# An antibody on the strands of ribosomal protein L7ae

The surface this antibody Fv covers is a patch of strands bordered by helices and loops, with charged and hydrophobic side chains close together. It belongs to 50S ribosomal protein L7ae from Atribacterota. Every structure and every change in binding here is a computational prediction, unconfirmed by measurement.

Target sequence: MVVGKRETERAIKKNIAKKVFLARDVDEEVQKELIGILKEREIPWEYVPLAKDLGLACGIEIEASCAAIVED

Starting antibody: VH: QVQLQQSGPELVKPGASVKISCKASGYNFGWHSLNWVKQRPGQGLEWIGRIFPIFKLINYSEKFKGKATLTADKSSSTAYMHLSSLTSVDSAVYFCARPDYEGDDEDVFIYWGQGTSVTVSS VL: DILLTQSPAILSVSPGERVSLSCRASQSISSHLHWYQQRTNGSPRPLIKYASKLFSGIPSRFSGSGSGTDFTLNINSVESEDIADYFCQQHSSGTVTFGAGTKLELK

Folding the sequences together gives this model.
Amino acid sequence: MVVGKRETERAIKKNIAKKVFLARDVDEEVQKELIGILKEREIPWEYVPLAKDLGLACGIEIEASCAAIVED
Amino acid sequence: QVQLQQSGPELVKPGASVKISCKASGYNFGWHSLNWVKQRPGQGLEWIGRIFPIFKLINYSEKFKGKATLTADKSSSTAYMHLSSLTSVDSAVYFCARPDYEGDDEDVFIYWGQGTSVTVSS
Amino acid sequence: DILLTQSPAILSVSPGERVSLSCRASQSISSHLHWYQQRTNGSPRPLIKYASKLFSGIPSRFSGSGSGTDFTLNINSVESEDIADYFCQQHSSGTVTFGAGTKLELK
Repeated sequence: MVVGKRETERAIKKNIAKKVFLARDVDEEVQKELIGILKEREIPWEYVPLAKDLGLACGIEIEASCAAIVED
Repeated sequence: QVQLQQSGPELVKPGASVKISCKASGYNFGWHSLNWVKQRPGQGLEWIGRIFPIFKLINYSEKFKGKATLTADKSSSTAYMHLSSLTSVDSAVYFCARPDYEGDDEDVFIYWGQGTSVTVSS
Repeated sequence: DILLTQSPAILSVSPGERVSLSCRASQSISSHLHWYQQRTNGSPRPLIKYASKLFSGIPSRFSGSGSGTDFTLNINSVESEDIADYFCQQHSSGTVTFGAGTKLELK
């Protein structure tokens, strides 16, 4: 699992991202940009309501706009 | 193929509790939310809530807070719904459902369990 | 909360007829509406997403239209296998709402 926009985008570019979770309460421009890439690459994704919950669940003390499950 | 196999029918007395299971196969259980839906005859469908098994995050419909409790066991790929303090209005068929992961869509439920009938008899 | 009102509650038709099922939202939901079919003793299955996009494997006699508050599911020539309950669904901000459904039956 990688956490945050930078790490998630890096995993997508390396073609190792298997699933993405995107916080619904983040900036719409960020959402649309990321979703566009995910659709083009045919990477499955799903919304999580709150970035705070996503960050906490991923073990960080700050909000996370997205997270990705990656290949080993 | 994705499959959601639910536990069998339940006949219970008012005031009792019930725990319904939904066993998933054919996909990575932790990678998708699992949703629960109630159907009473003539009342249509009501969304109860969802669980994200990988995060142990749960969203409840306000109507079902305090009535339903969702859990998941990743080792067995099984989601559970516990219904408490049952009354006649809780008599229904309960479905588990998984959304489509194909991109731009919100909460389109593609895969459904077969339903679990709960009957609360006085 | 957004309420979905489906009408009619029950629709009796003959095979080959064109039917229209209505779903009305209590406030604008743009095109964020899905349609499901549920046959007797079956589980729901999706027919249409985003008001008008037909799901894979669904016969072309099904179509959907509308945006904002008024949505329609059309079946241009009803077949006996189309006898079912039909539900609309909206989604917003992580919550889900369904209509009460329309029961389609043959005369």

Numbering runs sequentially along each chain, without an antibody numbering scheme. Swaps are always in the antibody, and each design is built on and compared with the best design so far.

## The heavy-chain loops across the strands

Q: Heavy-chain Trp31, in CDR-H1, lies against target Lys18, Lys19 and Ile69, and its backbone hydrogen-bonds to Lys19. Would W31I bind better or worse?

A: Better, by prediction, and the swap is carried forward. Ile31 keeps just the backbone bond, while heavy-chain His32 settles against target Lys19 and heavy-chain Glu102 against target Pro44. Target Arg24 trades its salt bridge from heavy-chain Glu106 to Asp107, which is no longer close to the like-charged target Glu46. A smaller side chain may let the loops seat more comfortably.

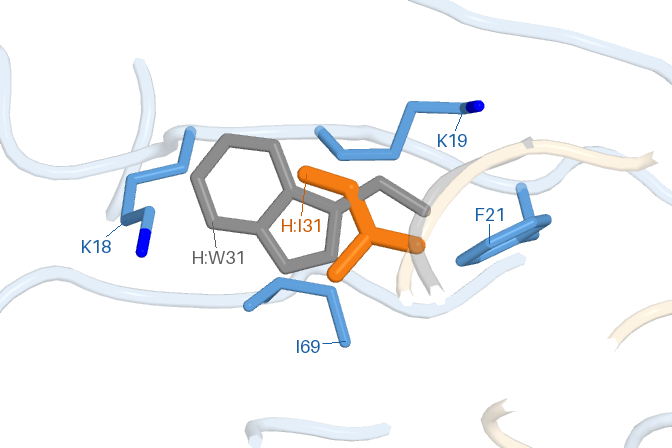
Heavy-chain W31I near target Lys18, Lys19 and Ile69, with the old side chain gray, the new one orange and target residues blue. Here and below, any dashes link polar atoms that lie close in one sampled model; the text counts only contacts that most of the models share.

Q: Heavy-chain Phe55, in CDR-H2, rests on a hydrophobic patch of target Met1, Phe21, Leu54 and Ala57. Does F55A improve binding?

A: No, predicted binding declines sharply, and the antibody cannot be placed reliably. Alanine is probably too short to cover the patch.

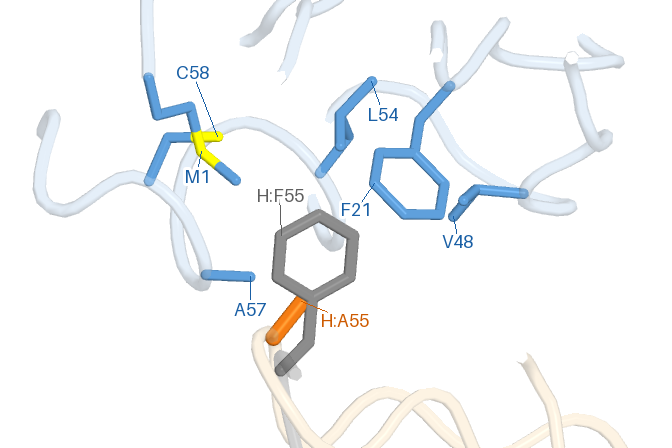
Heavy-chain F55A by target Met1, Phe21, Leu54 and Ala57.

Q: In CDR-H3, heavy-chain Tyr101 touches target Pro44 and Glu46 and shares a backbone-to-backbone hydrogen bond with Trp45. Heavy-chain Asp107 pairs with target Arg24. Can Y101N/D107T out-bind the best design so far?

A: No, it is predicted to fall short. Asn101 retains only target Pro44, Thr107 finds no lasting partner, and neighboring contacts loosen. Losing the ring, the charge or both could be responsible.

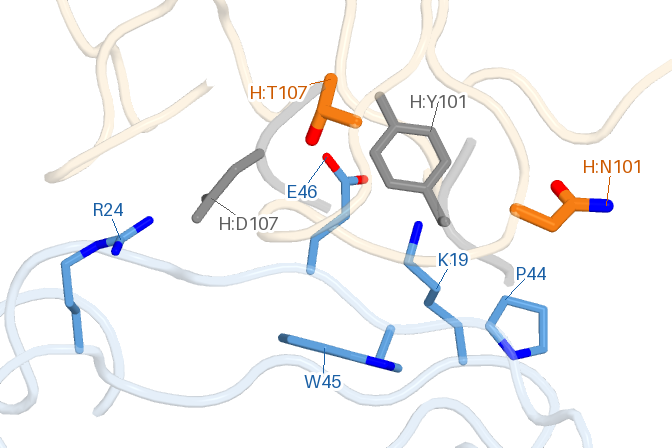
Heavy-chain Y101N/D107T near target Arg24, Pro44, Trp45 and Glu46.

Q: Heavy-chain Phe55 covers the hydrophobic patch, and heavy-chain Asp104 leans on target Lys39. True or false: F55Y/D104V changes binding very little.

A: False; predicted binding deteriorates badly, with no trustworthy arrangement of the complex. Tyrosine's hydroxyl may crowd the patch, or valine may suit the lysine poorly.

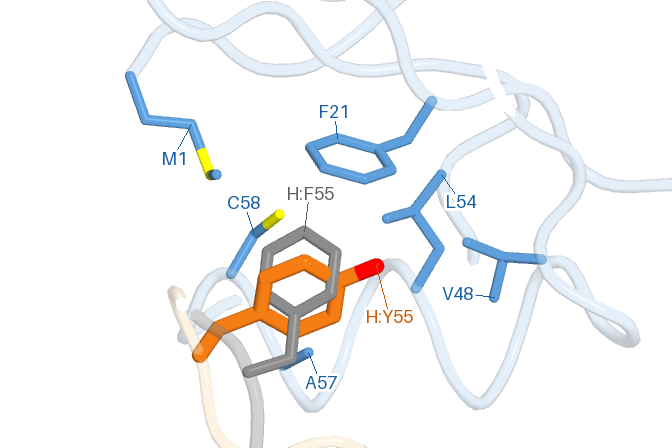
Heavy-chain F55Y by target Met1, Phe21, Leu54 and Ala57.

## Arg24 and the patch around Phe21

Q: Heavy-chain Asp107 forms a salt bridge with target Arg24. If we make D107Q, do we lose affinity?

A: No, predicted affinity is about the same, though without a gain the swap is not adopted. Gln107 only grazes target Arg24 and Tyr47. The bridge seems dispensable in this design, perhaps because water competes for both charges.

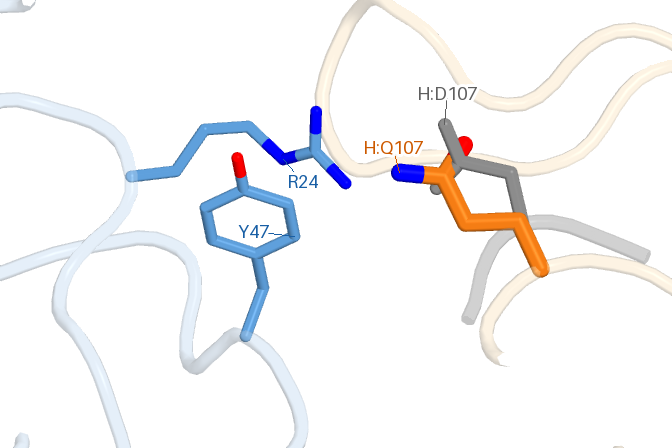
Heavy-chain D107Q beside target Arg24 and Tyr47.

Q: With heavy-chain Phe55 on the hydrophobic patch and heavy-chain Asp104 against target Lys39, does F55E/D104E make the antibody stick better?

A: No, predicted binding stays roughly where it was. Glu55 just brushes target Ala57, but Glu104 forms a salt bridge with target Lys39. Heavy-chain Pro53, Ile54 and Leu57 also gain contact with target Phe21, Ala57 and Val48, respectively. Those gains may offset the missing ring, so the tie does not show that the patch welcomes a charge.

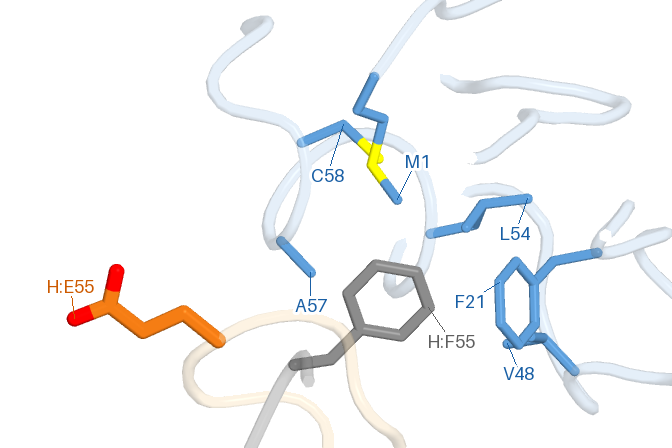
Heavy-chain F55E by target Phe21, Leu54 and Ala57.

Q: Heavy-chain Leu57 sits against Asp53 on a target helix, and heavy-chain Asp107 pairs with target Arg24. Would L57A/D107A bind better or worse?

A: Far worse, in a prediction that yields no dependable binding position. Since glutamine is tolerated at 107, suspicion falls on the shortened side chain at 57, but neither alanine is tested alone.

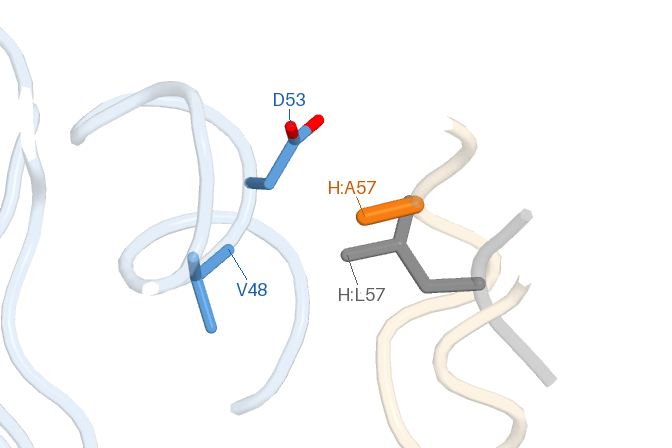
Heavy-chain L57A near target Val48 and Asp53.

Q: Heavy-chain Ile31 bonds through its backbone to target Lys19, heavy-chain Leu57 meets target Asp53, and heavy-chain Glu106 lies along target Trp45 and Tyr47. Does I31P/L57P/E106P improve binding?

A: No, the model shows a steep decline. Pro31 keeps the bond and adds packing with target Lys19 and Ile69, and Pro106 touches target Trp45 and Glu46. But Pro57 has no stable contact, heavy-chain Ile54 and Phe55 lose parts of the patch, and heavy-chain Tyr101 loses its backbone bond. Proline restricts the backbone and may distort CDR-H2, though the blame cannot be pinned on one swap.

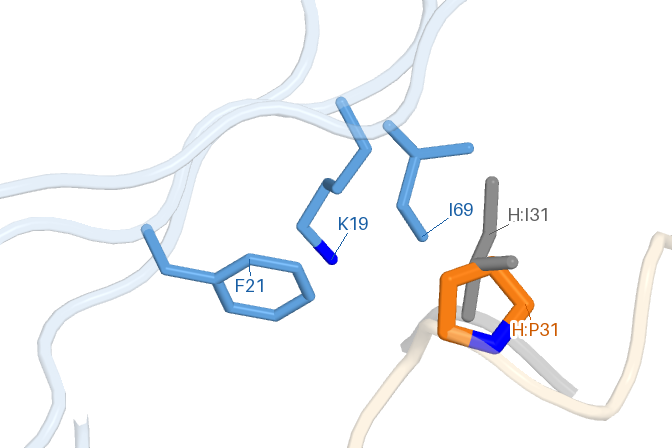
Heavy-chain I31P near target Lys19, Phe21 and Ile69.

## Between Lys19 and Pro44

Q: Heavy-chain His32 hydrogen-bonds to target Lys19 and nestles against it and Pro44. Light-chain Ser93 skims target Arg24. Can heavy-chain H32Q with light-chain S93Q out-bind the best design so far?

A: No, it falls short in the prediction. Gln32 keeps the hydrogen bond but not the packing, heavy-chain Phe52 leaves target Glu46, and light-chain Gln93 stays marginal. This suggests that histidine's ring matters beyond its bond.

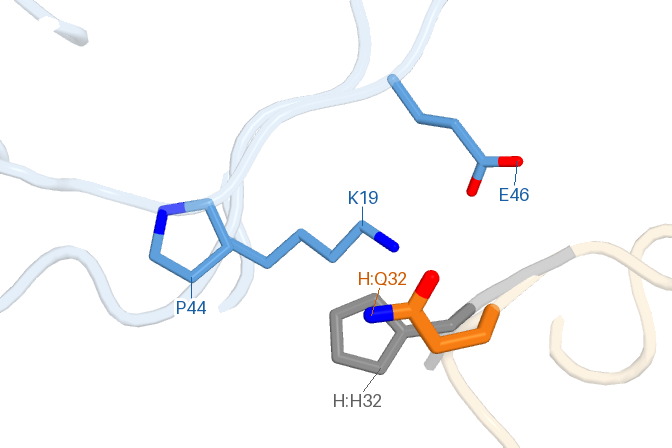
Heavy-chain H32Q among target Lys19, Pro44 and Glu46.

Q: Heavy-chain His32 spans target Lys19 and Pro44. True or false: H32A alone changes binding very little.

A: False; computed binding deteriorates greatly. Ala32 hardly reaches target Lys19 or Glu46. Heavy-chain Tyr101 loses its hold on target Trp45 and Glu46, and heavy-chain Glu102 leaves target Pro44. The histidine seems both to grip the target and to support CDR-H3.

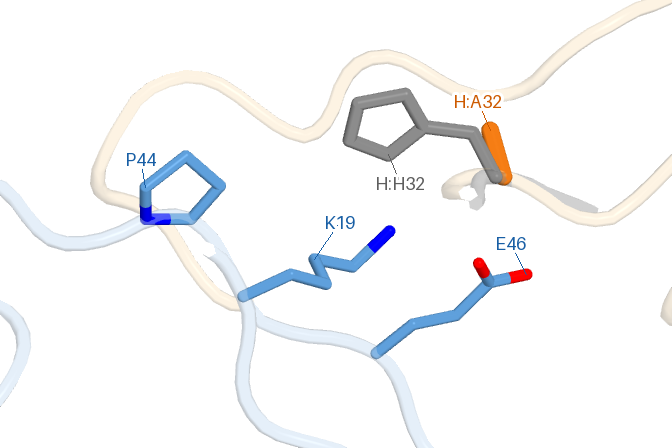
Heavy-chain H32A among target Lys19, Pro44 and Glu46.

## The Trp45 strand and the light chain

Q: Heavy-chain Glu106 lies along target Trp45 and Tyr47, while light-chain Val96 has no regular target contact. If we make heavy-chain E106P and light-chain V96Y, do we lose affinity?

A: No, we are predicted to gain it, and both swaps are carried forward. Pro106 fits against target Trp45, Glu46 and Tyr47, while Tyr96 lightly touches target Arg24. Proline may steady the loop and removes a negative charge near target Glu46, but the credit could belong to either swap. Its presence in the earlier triple-proline design shows how a combination can obscure a usable swap.

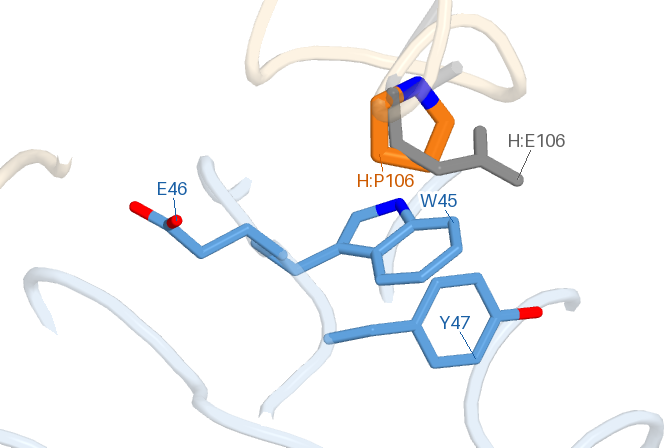
Heavy-chain E106P along target Trp45, Glu46 and Tyr47.

Q: Heavy-chain Asp107 still pairs with target Arg24. On this new background, does D107Q make the antibody stick better?

A: No, it makes predicted binding worse. Gln107 holds no consistent contact, and heavy-chain Pro106 slips off target Tyr47. The same swap was neutral earlier, so the bridge's value apparently depends on its surroundings.

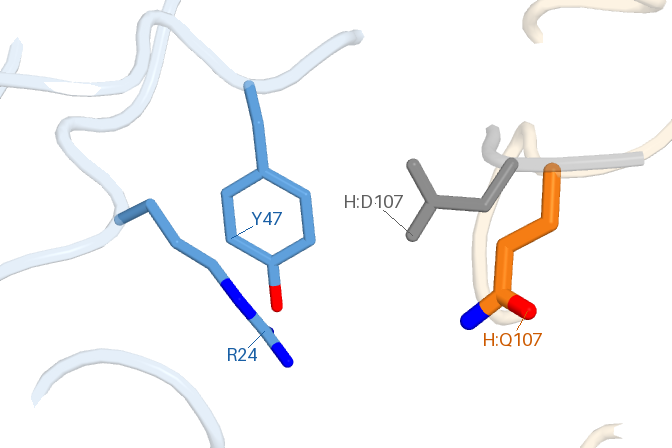
Heavy-chain D107Q near target Arg24 and Tyr47.

## From the hydrophobic patch across to Arg24

Q: Heavy-chain Phe55 covers the patch, heavy-chain Leu57 meets target Asp53, and light-chain His91 grazes target Arg24. Would heavy-chain F55L/L57I with light-chain H91V bind better or worse?

A: Better, the model predicts, and all three are carried forward. Leu55 preserves the contacts with target Met1, Phe21, Leu54 and Ala57, so an aromatic ring appears unnecessary. Ile57 touches target Ala57 as well as Asp53, and the backbone of light-chain Val91 hydrogen-bonds to target Arg24. A snugger hydrophobic fit and the new bond may both help, but no swap is isolated.

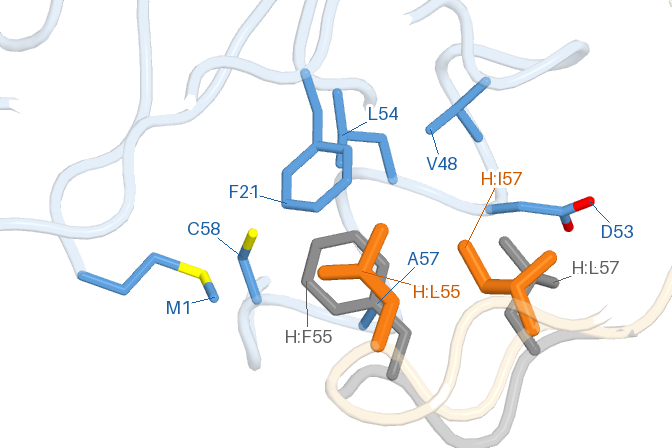
Heavy-chain F55L/L57I against target Met1, Phe21, Asp53, Leu54 and Ala57.

Q: Heavy-chain Pro106 now contacts target Trp45 and Glu46. Heavy-chain Asp107 only brushes target Arg24, which bonds to the backbone of light-chain Ser93. Does heavy-chain P106R/D107F with light-chain S93N improve binding?

A: No, predicted binding is on a par. Arg106 bonds to the backbone of target Trp45 and Phe107 rests on target Tyr47, but light-chain Asn93 and Val91 both lack the bond to target Arg24. Gains and losses plausibly cancel.

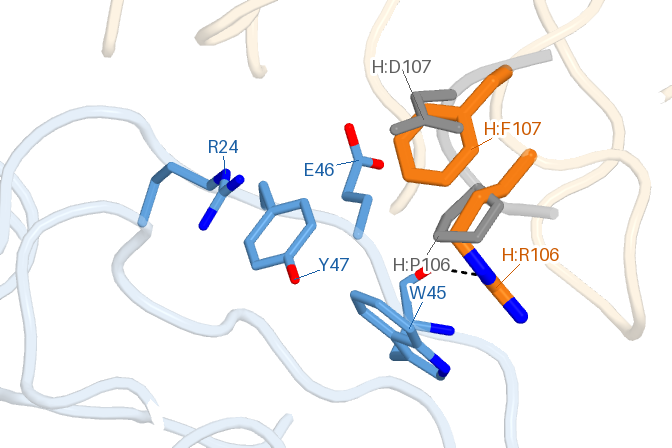
Heavy-chain P106R/D107F near target Arg24, Trp45, Glu46 and Tyr47.

Q: Heavy-chain Pro99, in CDR-H3, has no persistent target contact. Can P99V out-bind the best design so far?

A: No, the prediction is a tie. Val99 reaches target Glu46, but heavy-chain Phe52 loses that residue and heavy-chain Tyr101 loses its backbone bond. The new contact seems to come at the expense of existing ones.

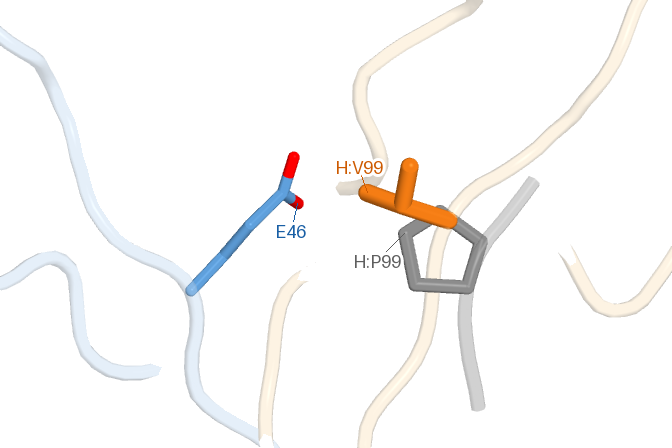
Heavy-chain P99V beside target Glu46.

Q: Heavy-chain Ser33 hydrogen-bonds to target Glu46 through backbone and side chain. Heavy-chain Phe52 lies over target Phe21, Glu46, Val48 and Pro49, and heavy-chain Glu102 skims target Pro44. True or false: S33K/F52M/E102D changes binding very little.

A: False; predicted binding deteriorates severely, and the antibody's placement becomes uncertain. Lysine complements glutamate in charge but may be too long for serine's space, and methionine lacks phenylalanine's flat face. The individual effects remain unknown.

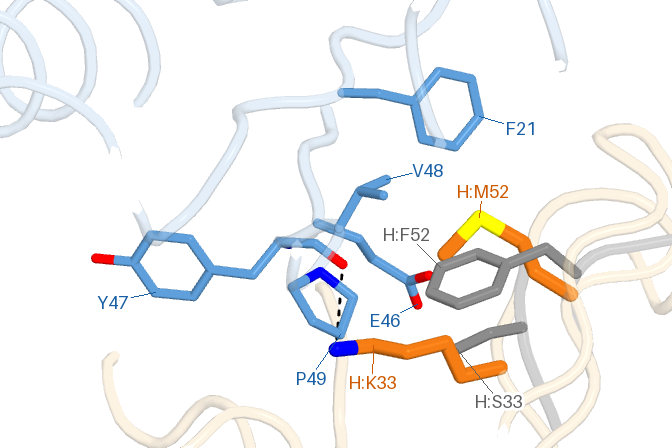
Heavy-chain S33K/F52M near target Phe21, Glu46, Val48 and Pro49.

Q: Light-chain Ser92, in CDR-L3, makes only glancing contact with target Arg24. If we make S92K, do we lose affinity?

A: No, predicted affinity is essentially unchanged. Lys92 is just as peripheral, which may explain why the like charge is tolerated.

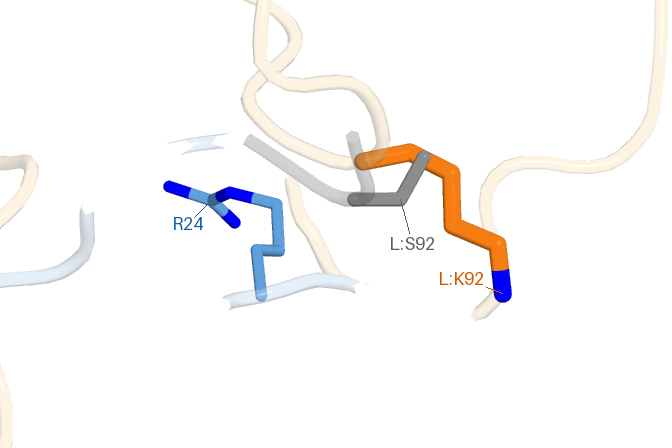
Light-chain S92K near target Arg24.

## The whole interface

The best design overall carries heavy-chain W31I/F55L/L57I/E106P and light-chain H91V/V96Y. It is predicted to bind far better than the starting antibody, with a confidently modelled interface.

Final antibody: VH: QVQLQQSGPELVKPGASVKISCKASGYNFGIHSLNWVKQRPGQGLEWIGRIFPILKIINYSEKFKGKATLTADKSSSTAYMHLSSLTSVDSAVYFCARPDYEGDDPDVFIYWGQGTSVTVSS VL: DILLTQSPAILSVSPGERVSLSCRASQSISSHLHWYQQRTNGSPRPLIKYASKLFSGIPSRFSGSGSGTDFTLNINSVESEDIADYFCQQVSSGTYTFGAGTKLELK

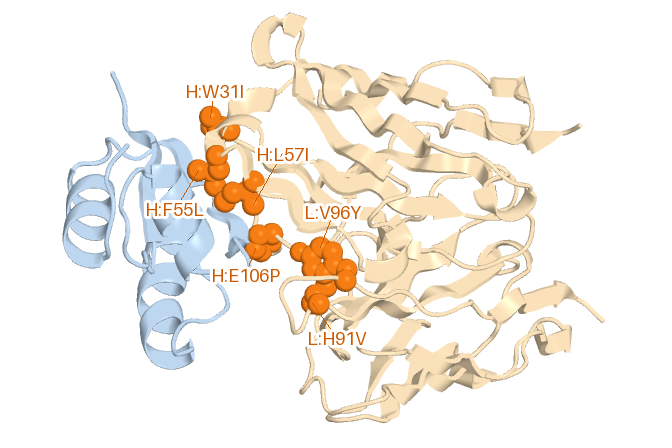
The final complex, with the target pale blue, the antibody pale orange and side chains that differ from the start as orange spheres.

On the target's hydrophobic patch and the adjoining helix, the predictions favor substantial nonpolar side chains: heavy-chain Phe52, Ile54, Leu55 and Ile57. Around target Lys19, they favor isoleucine over tryptophan at heavy-chain 31, and a histidine at 32 that both bonds and packs.

Along target Trp45 and Glu46, the favored design has a small hydrogen-bonding serine at heavy-chain 33, a tyrosine at 101 that pairs backbones with the strand, and a compact proline at 106. Target Arg24 is met by the light-chain backbone at 91 and 93, while the salt bridge from heavy-chain 107 matters only in some settings.

The predictions argue against alanine at heavy-chain 32 or 55 and, less directly, against alanine or proline at 57 or changing 33 and 52 together. They also give no advantage to new contacts that displace established backbone hydrogen bonds.